Designing a minibinder for a bacterial ATP-binding protein

The target is an ATP-binding protein from the Terrabacteria group, possibly a single domain of it. Its binding site spans helices and loops, mixing hydrophobic side chains with charged residues and exposed backbone groups.

Target sequence: MNTIHLMVGIQGSGKTTFSKKLSEELGIKIISTDEVRKQNPNIKEEMVWPLAYDMCANEIKNNKDVIFDATSITPKVRKRLYDNIKERTNNFQIGCYFFKVDVKVCKSRVAKRNNIEGEINLPLEVVEKFNNSLVFPTYDEPIVFIKVINELGNIVDETTKL

Starting minibinder, 81 residues: MMTPEERAYFKAAQKYLSKRFMKFVDDYLEDYDDDDLDEQQLYYMFLRLINDPESVEVLVKMSDEEFREYMKEEFEKERKR

Computed backbone of the complex, before any changes:
């Protein structure tokens, strides 16, 4: 049974940095909606997640764990991921990595990134809106563990479904 | 290549449009209680617009009513697919 390592956090929370480290440690791919957009600049936004689901399911079909790095911040979005992967393949589980980072830190990081020529300008108001929507995962969702990651990228808490 | 003055204008325009967009989002989502609505589509549609200088030039000249109708029309195109 393979695990989808699901990143749960807002922009500026350190998801991408943590994902790269985890990918190297486990020897597994990162599926990222941001990379889908970068590699497919003319893609319709409605097709970003379906393509990411296909890529994720393909790793599981090849008996590989996979990291899913997207804005999976609500139970509805996380359930949509589960349902869409279930339609494509079987024999998988989801573990959540929740990035518990103060929104002020996230906004500061995004503000610095916005000042870099060539980088996407992400309005800080959007970061605030995403933070307001962010919901801590629970075991009422189809998940098997929760790891809490701080602003430094350290695991500071974890639980497992009984 | 942008001059420093052009870059400063572009950044100011992005901030101005972001405030108008957040107002649109608040008003639009308040009118819709729709579980099928993908909020991420709305935000990423806007991100594409404000990161394109030609789009920014057009959008900053719109009245509030024109801006609201433009954003509504663009989002409805994405929703129907």
């Amino acid at each position: 049974m393979n695990t989808i390592h699901l990143m749960v956090g807002i922009q500026g929370s350190g998801k991408t940095t943590f994902s790269k480290k985890l990918s190297e440690e486990l020897g597994i791919k990162i599926i990222s909606t941001d990379e889908v957009r970068k590699q497919n600049p003319n893609i319709k936004e409605e097709m970003v997640w379906p393509l990411a689901y296909d890529m994720c399911a393909n790793e599981i079909k090849n008996n590989k764990d996979v990291i899913f790095d997207a804005t999976s911040i609500t139970p509805k979005v996380r359930k949509r991921l589960y349902d869409n992967i279930k339609e494509r393949t079987n024999n998988f589980q989801i573990g959540c990595y929740f990035f518990k980072v103060d929104v002020k830190v996230c906004k500061s990081r995004v503000a610095k990134r916005n000042n870099i020529e060539g980088e996407i300008n992400l309005p800080l108001e959007v970061v605030e809106k995403f933070n307001n929507s962010l919901v801590f995962p629970t075991y009422d969702e189809p998940i098997v563990f929760i790891k809490v990651i701080n602003e430094l990228g350290n695991i500071v808490d974890e639980t497992t479904k009984l | 290549m942008m001059t420093p003055e052009e870059r400063a204008y572009f950044k100011a325009a992005q901030k101005y449009l972001s405030k108008r967009f957040m107002k649109f989002v608040d008003d639009y989502l308040e009118d819709y209680d729709d579980d099928d609505l993908d909020e991420q589509q709305l935000y990423y549609m806007f991100l594409r617009l404000i990161n394109d200088p030609e789009s920014v030039e057009v959008l900053v000249k719109m009245s509030d009513e024109e801006f609201r109708e433009y954003m509504k029309e663009e989002f409805e195109k994405e929703r129907k697919r």

All structures and binding effects described here are computed estimates, and confirming them would take experiments.

In the starting model, binder helix 2 supplies most of the interface, reaching target residues that include Glu45, Thr71, Phe130 and the loop from Ile120 to Pro123. Binder helix 1 lies along target Asn121, Pro123, Glu125 and Lys129. Each candidate is built on the best design so far, called the template, and compared with it.

1. Against the starting template, D35R+N51L is predicted to give a poorer binder. Binder Asp35, in a loop, only grazes target Lys76 and Arg80, while Asn51 in helix 2 rests against target Ile120 and Asn121 and hydrogen-bonds to the latter's backbone. A leucine side chain cannot make that bond, which may matter, but the candidate has no reliable pose and the substitutions cannot be judged separately.

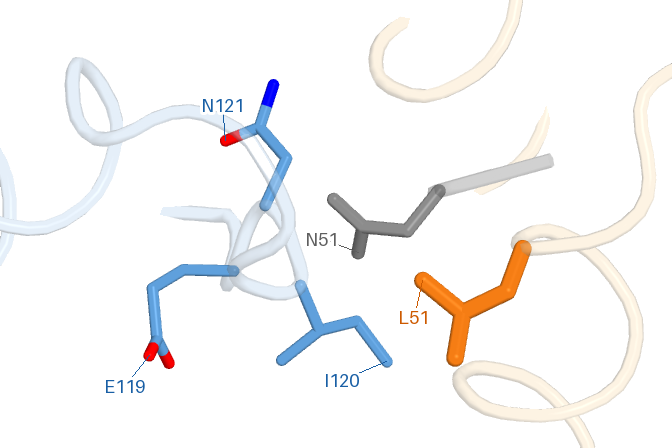
N51L near target Glu119, Ile120 and Asn121, with the old side chain gray, the new one orange and target residues blue. Dashes in these pictures mark polar contacts in a single prediction; some don't hold up in repeat predictions, and the text doesn't count them.

2. Predicted binding deteriorates sharply after K11Y+S18E. In binder helix 1, Lys11 hydrogen-bonds to the backbone of target Asn114, and Ser18 sits against target Pro123. Tyrosine may forfeit the bond, and glutamate may be repelled by nearby target Glu125. Both ideas are inferences, since the candidate cannot be placed with confidence.

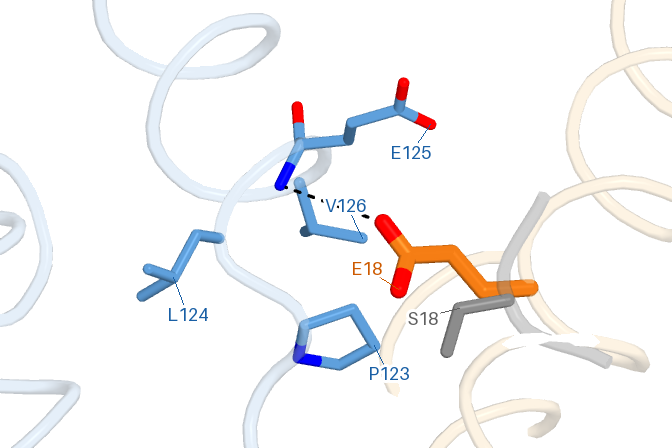
S18E beside target Pro123, Leu124, Glu125 and Val126.

3. The N51Y candidate is expected to bind much less strongly. No dependable pose emerges, but this single substitution ties the loss to binder position 51. A bulky aromatic ring plausibly cannot fit where the small amide of asparagine meets the backbone of target Asn121.

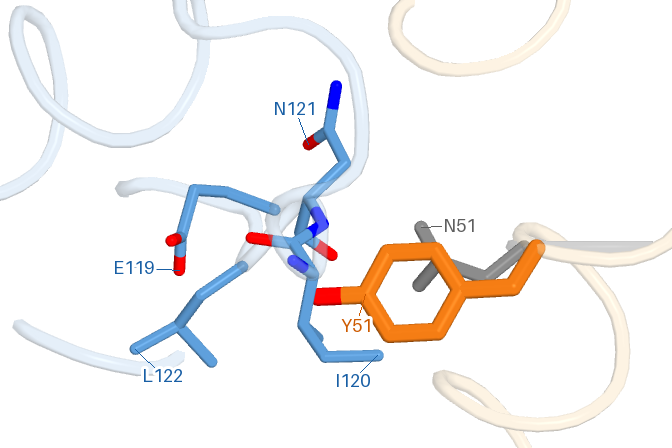
N51Y laid onto the earlier design's pose, with target Glu119, Ile120, Asn121 and Leu122.

4. With K19H+Q40E in place, the target is predicted to be engaged less well than by the template. Binder Lys19 in helix 1 hardly reaches target Glu125, whereas Gln40 in helix 2 hydrogen-bonds to the backbone and side chain of target Thr71. Glutamate keeps glutamine's shape but adds a charge and removes the hydrogen-bond donor. That is a possible cause, though the pose is uncertain and binder His19 may contribute.

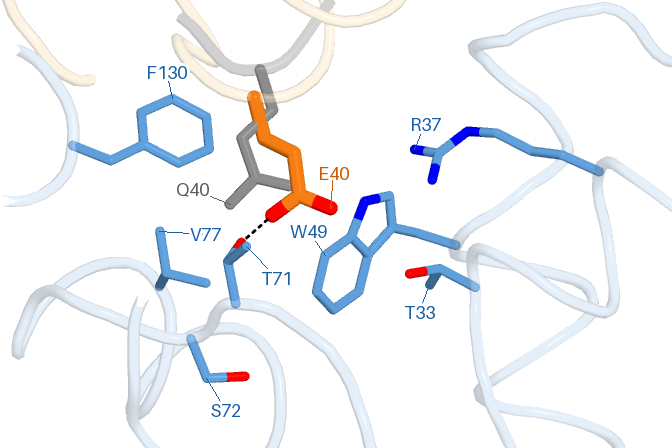
Q40E among target Arg37, Trp49, Thr71, Val77 and Phe130.

5. Against the template, L47I is predicted to give a far better binder, and it is carried forward. Binder Leu47 in helix 2 touches target Leu122 and Pro123, while isoleucine touches only Leu122. Elsewhere, binder Glu78 gains a hydrogen bond to the backbone of target Glu45, and binder Arg81 leaves target Glu46. Branching closer to the backbone may let the helix settle differently, but the local contacts do not explain so large a gain.

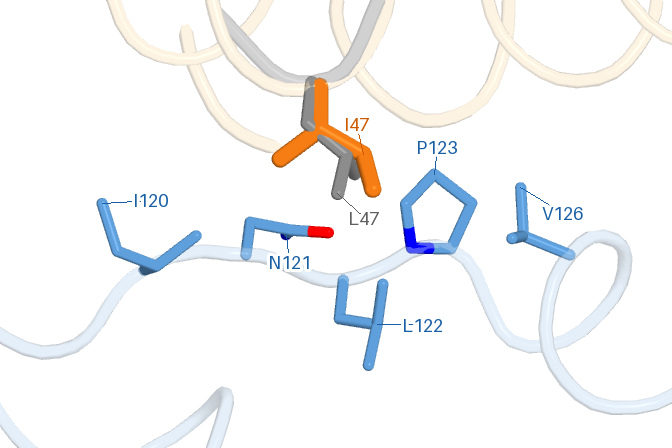
L47I beside target Ile120, Asn121, Leu122, Pro123 and Val126.

6. Computed binding falls steeply after Q40H+Y44D. Binder His40 lies against target Val77 and Phe130 but lacks glutamine's bonds to Thr71. In the template, binder Tyr44 in helix 2 hydrogen-bonds to target Gln11 and contacts Arg37, Glu45 and Phe130; the short aspartate merely brushes target Thr71 and Phe130. Binder Gln41 also loses its packing against target Glu45, and binder Glu78 its backbone bond there. Lost polar bonds and lost aromatic surface probably both count.

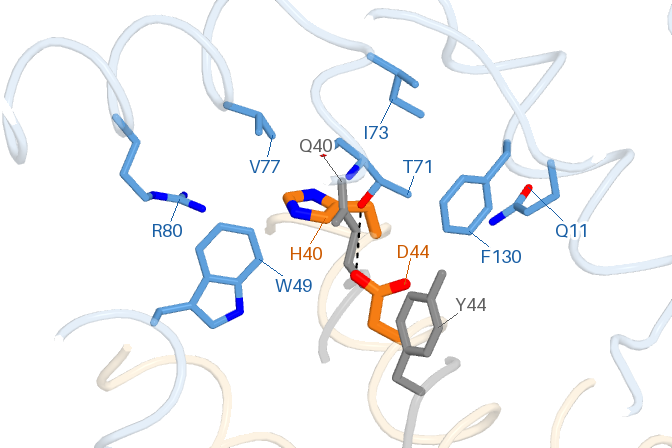
Q40H+Y44D with target Gln11, Trp49, Thr71, Val77 and Phe130.

7. The D36F+Y43A candidate is expected to bind far more weakly. Binder Asp36 in helix 2 hydrogen-bonds to target Thr74, whereas phenylalanine finds no lasting contact. Further along the helix, Tyr43 covers target Val126, Lys129 and Phe130, of which alanine reaches only Phe130. This largely nonpolar patch seems to need more bulk, although either substitution could account for the decline.

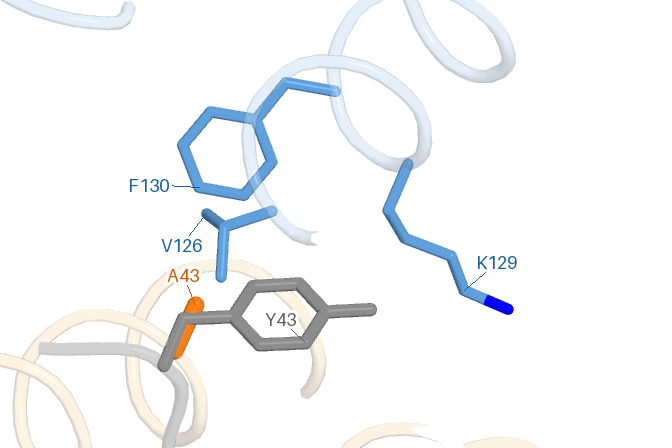
Y43A facing target Val126, Lys129 and Phe130.

8. With Q40S+Y43F in place, modelled engagement is much worse than the template's. Binder Phe43 keeps tyrosine's packing partners, but Ser40 touches target Ile73 and Phe130 without bonding to Thr71. Binder Tyr44 also loses its bond to target Gln11, while binder Asp36 gains a salt bridge to target Lys76. The contacts suggest that serine is too short, though its effect is not isolated.

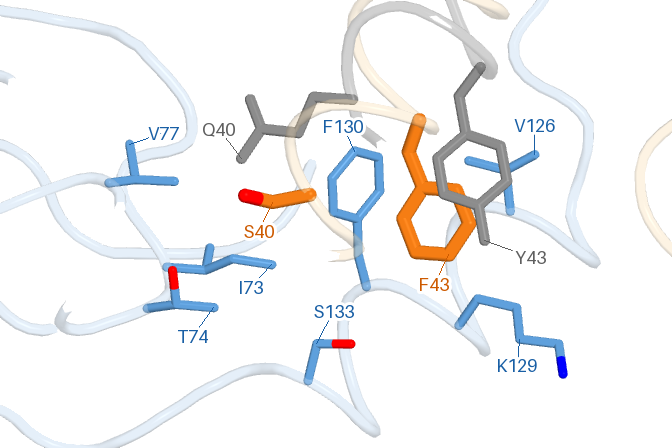
Q40S+Y43F with target Ile73, Thr74, Val126, Lys129 and Phe130.

9. Against the template, N51Y+R81Y is predicted to give a far poorer binder. Arg81, the binder's last residue, has no stable target contact in the template, and the candidate yields no trustworthy pose. Since N51Y alone was damaging in candidate 3, losing the fit of binder Asn51 against the target loop is the simplest reading.

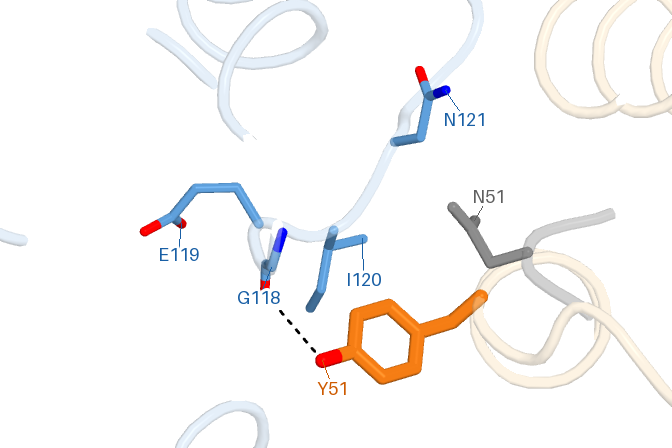
N51Y near target Gly118, Glu119, Ile120 and Asn121.

10. Predicted binding deteriorates greatly after R48W+N51T. Binder Arg48 in helix 2 forms a salt bridge with target Glu45, despite lying near the positive target Arg37. Tryptophan would remove that repulsion but also the bridge, and threonine at binder position 51 may not reach the backbone of target Asn121. Without a credible pose, neither explanation can be checked.

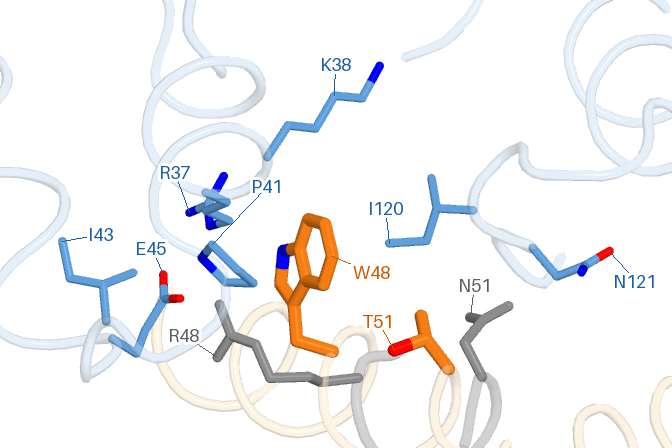
R48W+N51T with target Arg37, Ile43, Glu45, Ile120 and Asn121.

11. The Q41K candidate is expected to bind less strongly. Binder Gln41 in helix 2 leans on target Glu45. Lysine looks complementary to target Glu45 and Glu46, yet here it makes no persistent contact. In this template, the substitution apparently gives up packing without securing a salt bridge.

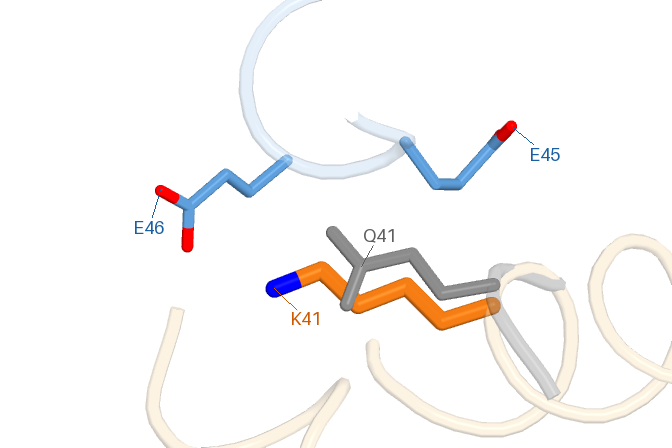
Q41K near target Glu45 and Glu46.

12. With S18T+E78D in place, the target is predicted to be engaged better, and both substitutions join L47I in the template. Binder Thr18 keeps serine's contact with target Pro123 and also reaches Glu125. In binder helix 4, Asp78 trades glutamate's bond to the backbone of target Glu45 for contact with target Glu46, despite their like charges. Threonine's extra methyl group may improve the fit without adding charge, but the gain belongs to the pair.

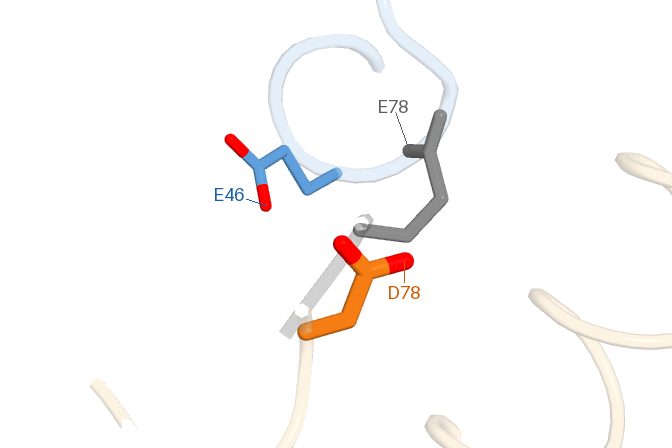
E78D beside target Glu46, with the old binder laid onto the new pose.

13. Against the updated template, D36F+Q40E is predicted to give a poorer binder. Binder Phe36 abandons aspartate's contacts with target Thr74 and Lys76. Binder Glu40 touches target Trp49 and Phe130 and still bonds to the side chain of Thr71, but no longer to its backbone, consistent with a missing amide donor. Target Lys129 gains a salt bridge from binder Glu39 and loses contact with binder Met22. The new interactions apparently do not cover the losses.

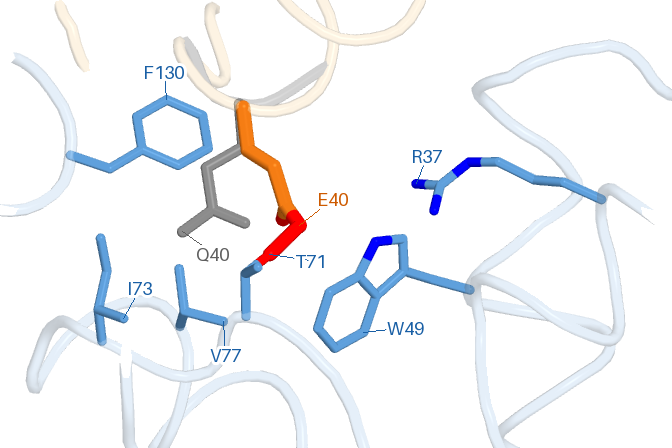
Q40E surrounded by target Arg37, Trp49, Thr71, Ile73, Val77 and Phe130.

14. Computed binding remains comparable after K77D, so the template is kept. Binder Lys77 in helix 4 has no regular partner on the target, while Asp77 hydrogen-bonds through its backbone to target Lys44. The charge reversal probably matters little because the side chain lies at the margin of the interface.

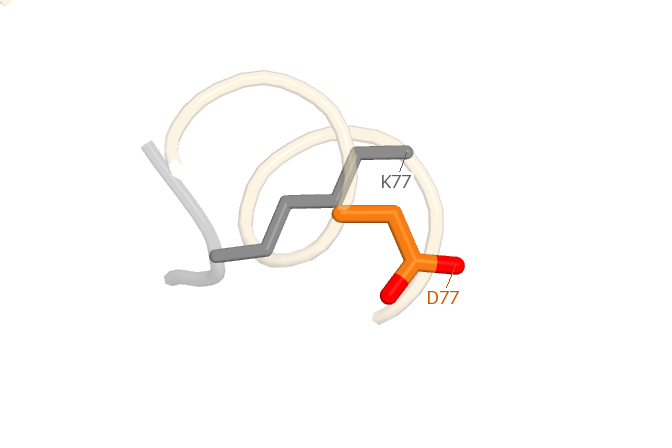
K77D on the binder, with no target residue close enough to be drawn.

15. The L37W candidate is expected to bind more weakly. Binder Leu37 in helix 2 nestles against target Trp49 and Arg80; tryptophan loses that packing and instead makes a backbone hydrogen bond to target Lys76. Binder Asp34 gains a similar bond, but binder Asp35 loses its salt bridge to target Arg80, and binder Asp36 its contact with target Lys76. The large ring seems to fit poorly and unsettle its neighbours.

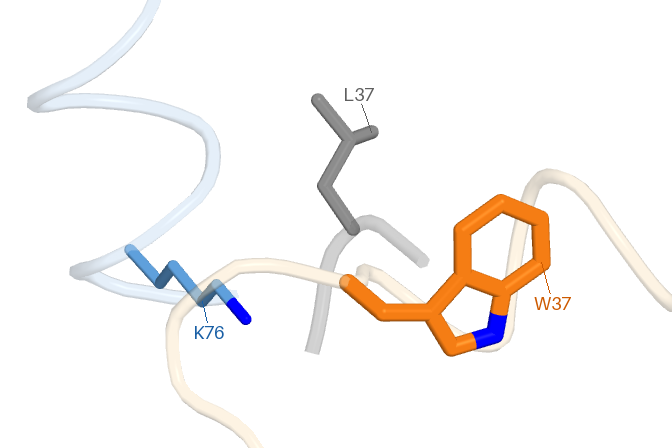
L37W near target Lys76, with the old binder laid onto the new pose.

16. With Q41K+Y43I in place, modelled engagement is better than the template's, and both substitutions are kept. Binder Lys41 now lies against target Glu45 and Glu46 and forms a salt bridge with Glu46. Binder Ile43 preserves the contacts with target Val126, Lys129 and Phe130, so an aromatic ring appears unnecessary. New salt bridges also link binder Asp34 to target Lys76 and binder Glu39 to target Lys129. Q41K alone lost ground in candidate 11, so its effect may depend on Y43I or on the intervening S18T+E78D.

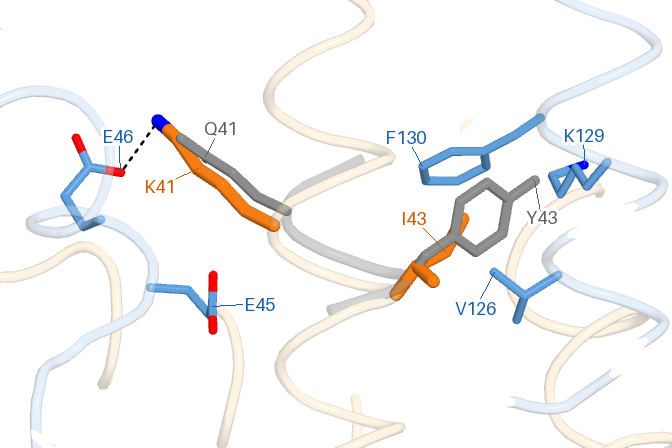
Q41K+Y43I with target Glu45, Glu46, Val126, Lys129 and Phe130.

The best design overall is candidate 16, which carries S18T+Q41K+Y43I+L47I+E78D. It is predicted to bind far better than the starting design, with a confidently modelled interface.

Final sequence: MMTPEERAYFKAAQKYLTKRFMKFVDDYLEDYDDDDLDEQKLIYMFIRLINDPESVEVLVKMSDEEFREYMKEEFEKDRKR

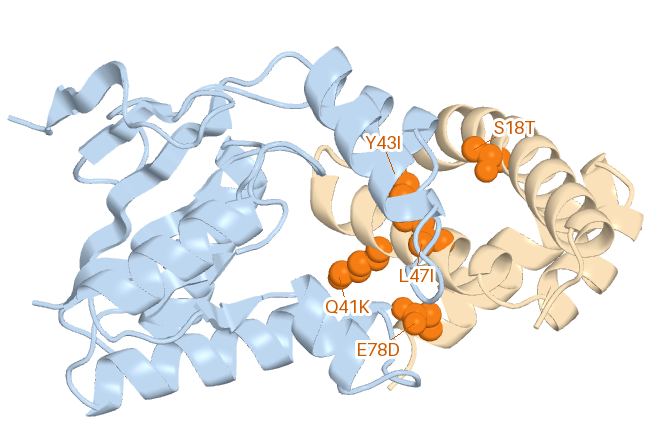
The final complex, with the target pale blue, the binder pale orange and side chains that differ from the start as orange spheres.

For this target, the predictions favor a binder whose helix 2 combines precise polar contacts with hydrophobic packing. They favor glutamine at binder position 40 for target Thr71, asparagine at 51 for the backbone of target Asn121, tyrosine at 44 for target Gln11 and its surroundings, and arginine at 48 for target Glu45. Of these, only position 51 is tested alone. The preferred hydrophobic side chains are medium-sized and branched: isoleucine at binder position 47 against target Leu122, the clearest single gain, leucine at 37 against target Trp49, and isoleucine at 43 against target Val126 and Phe130.

Around this core, the predictions favor a small neutral residue at binder position 18, and acidic binder residues facing target Lys76, Arg80 and Lys129. Binder Lys41 and Asp78 are supported only in combination with other substitutions. The models argue against large rings at binder positions 37 and 51 and, on the evidence of paired substitutions, against replacing binder Asp36 with phenylalanine, losing the amide at 40, or cutting the side chains at 43 and 44 back to small ones.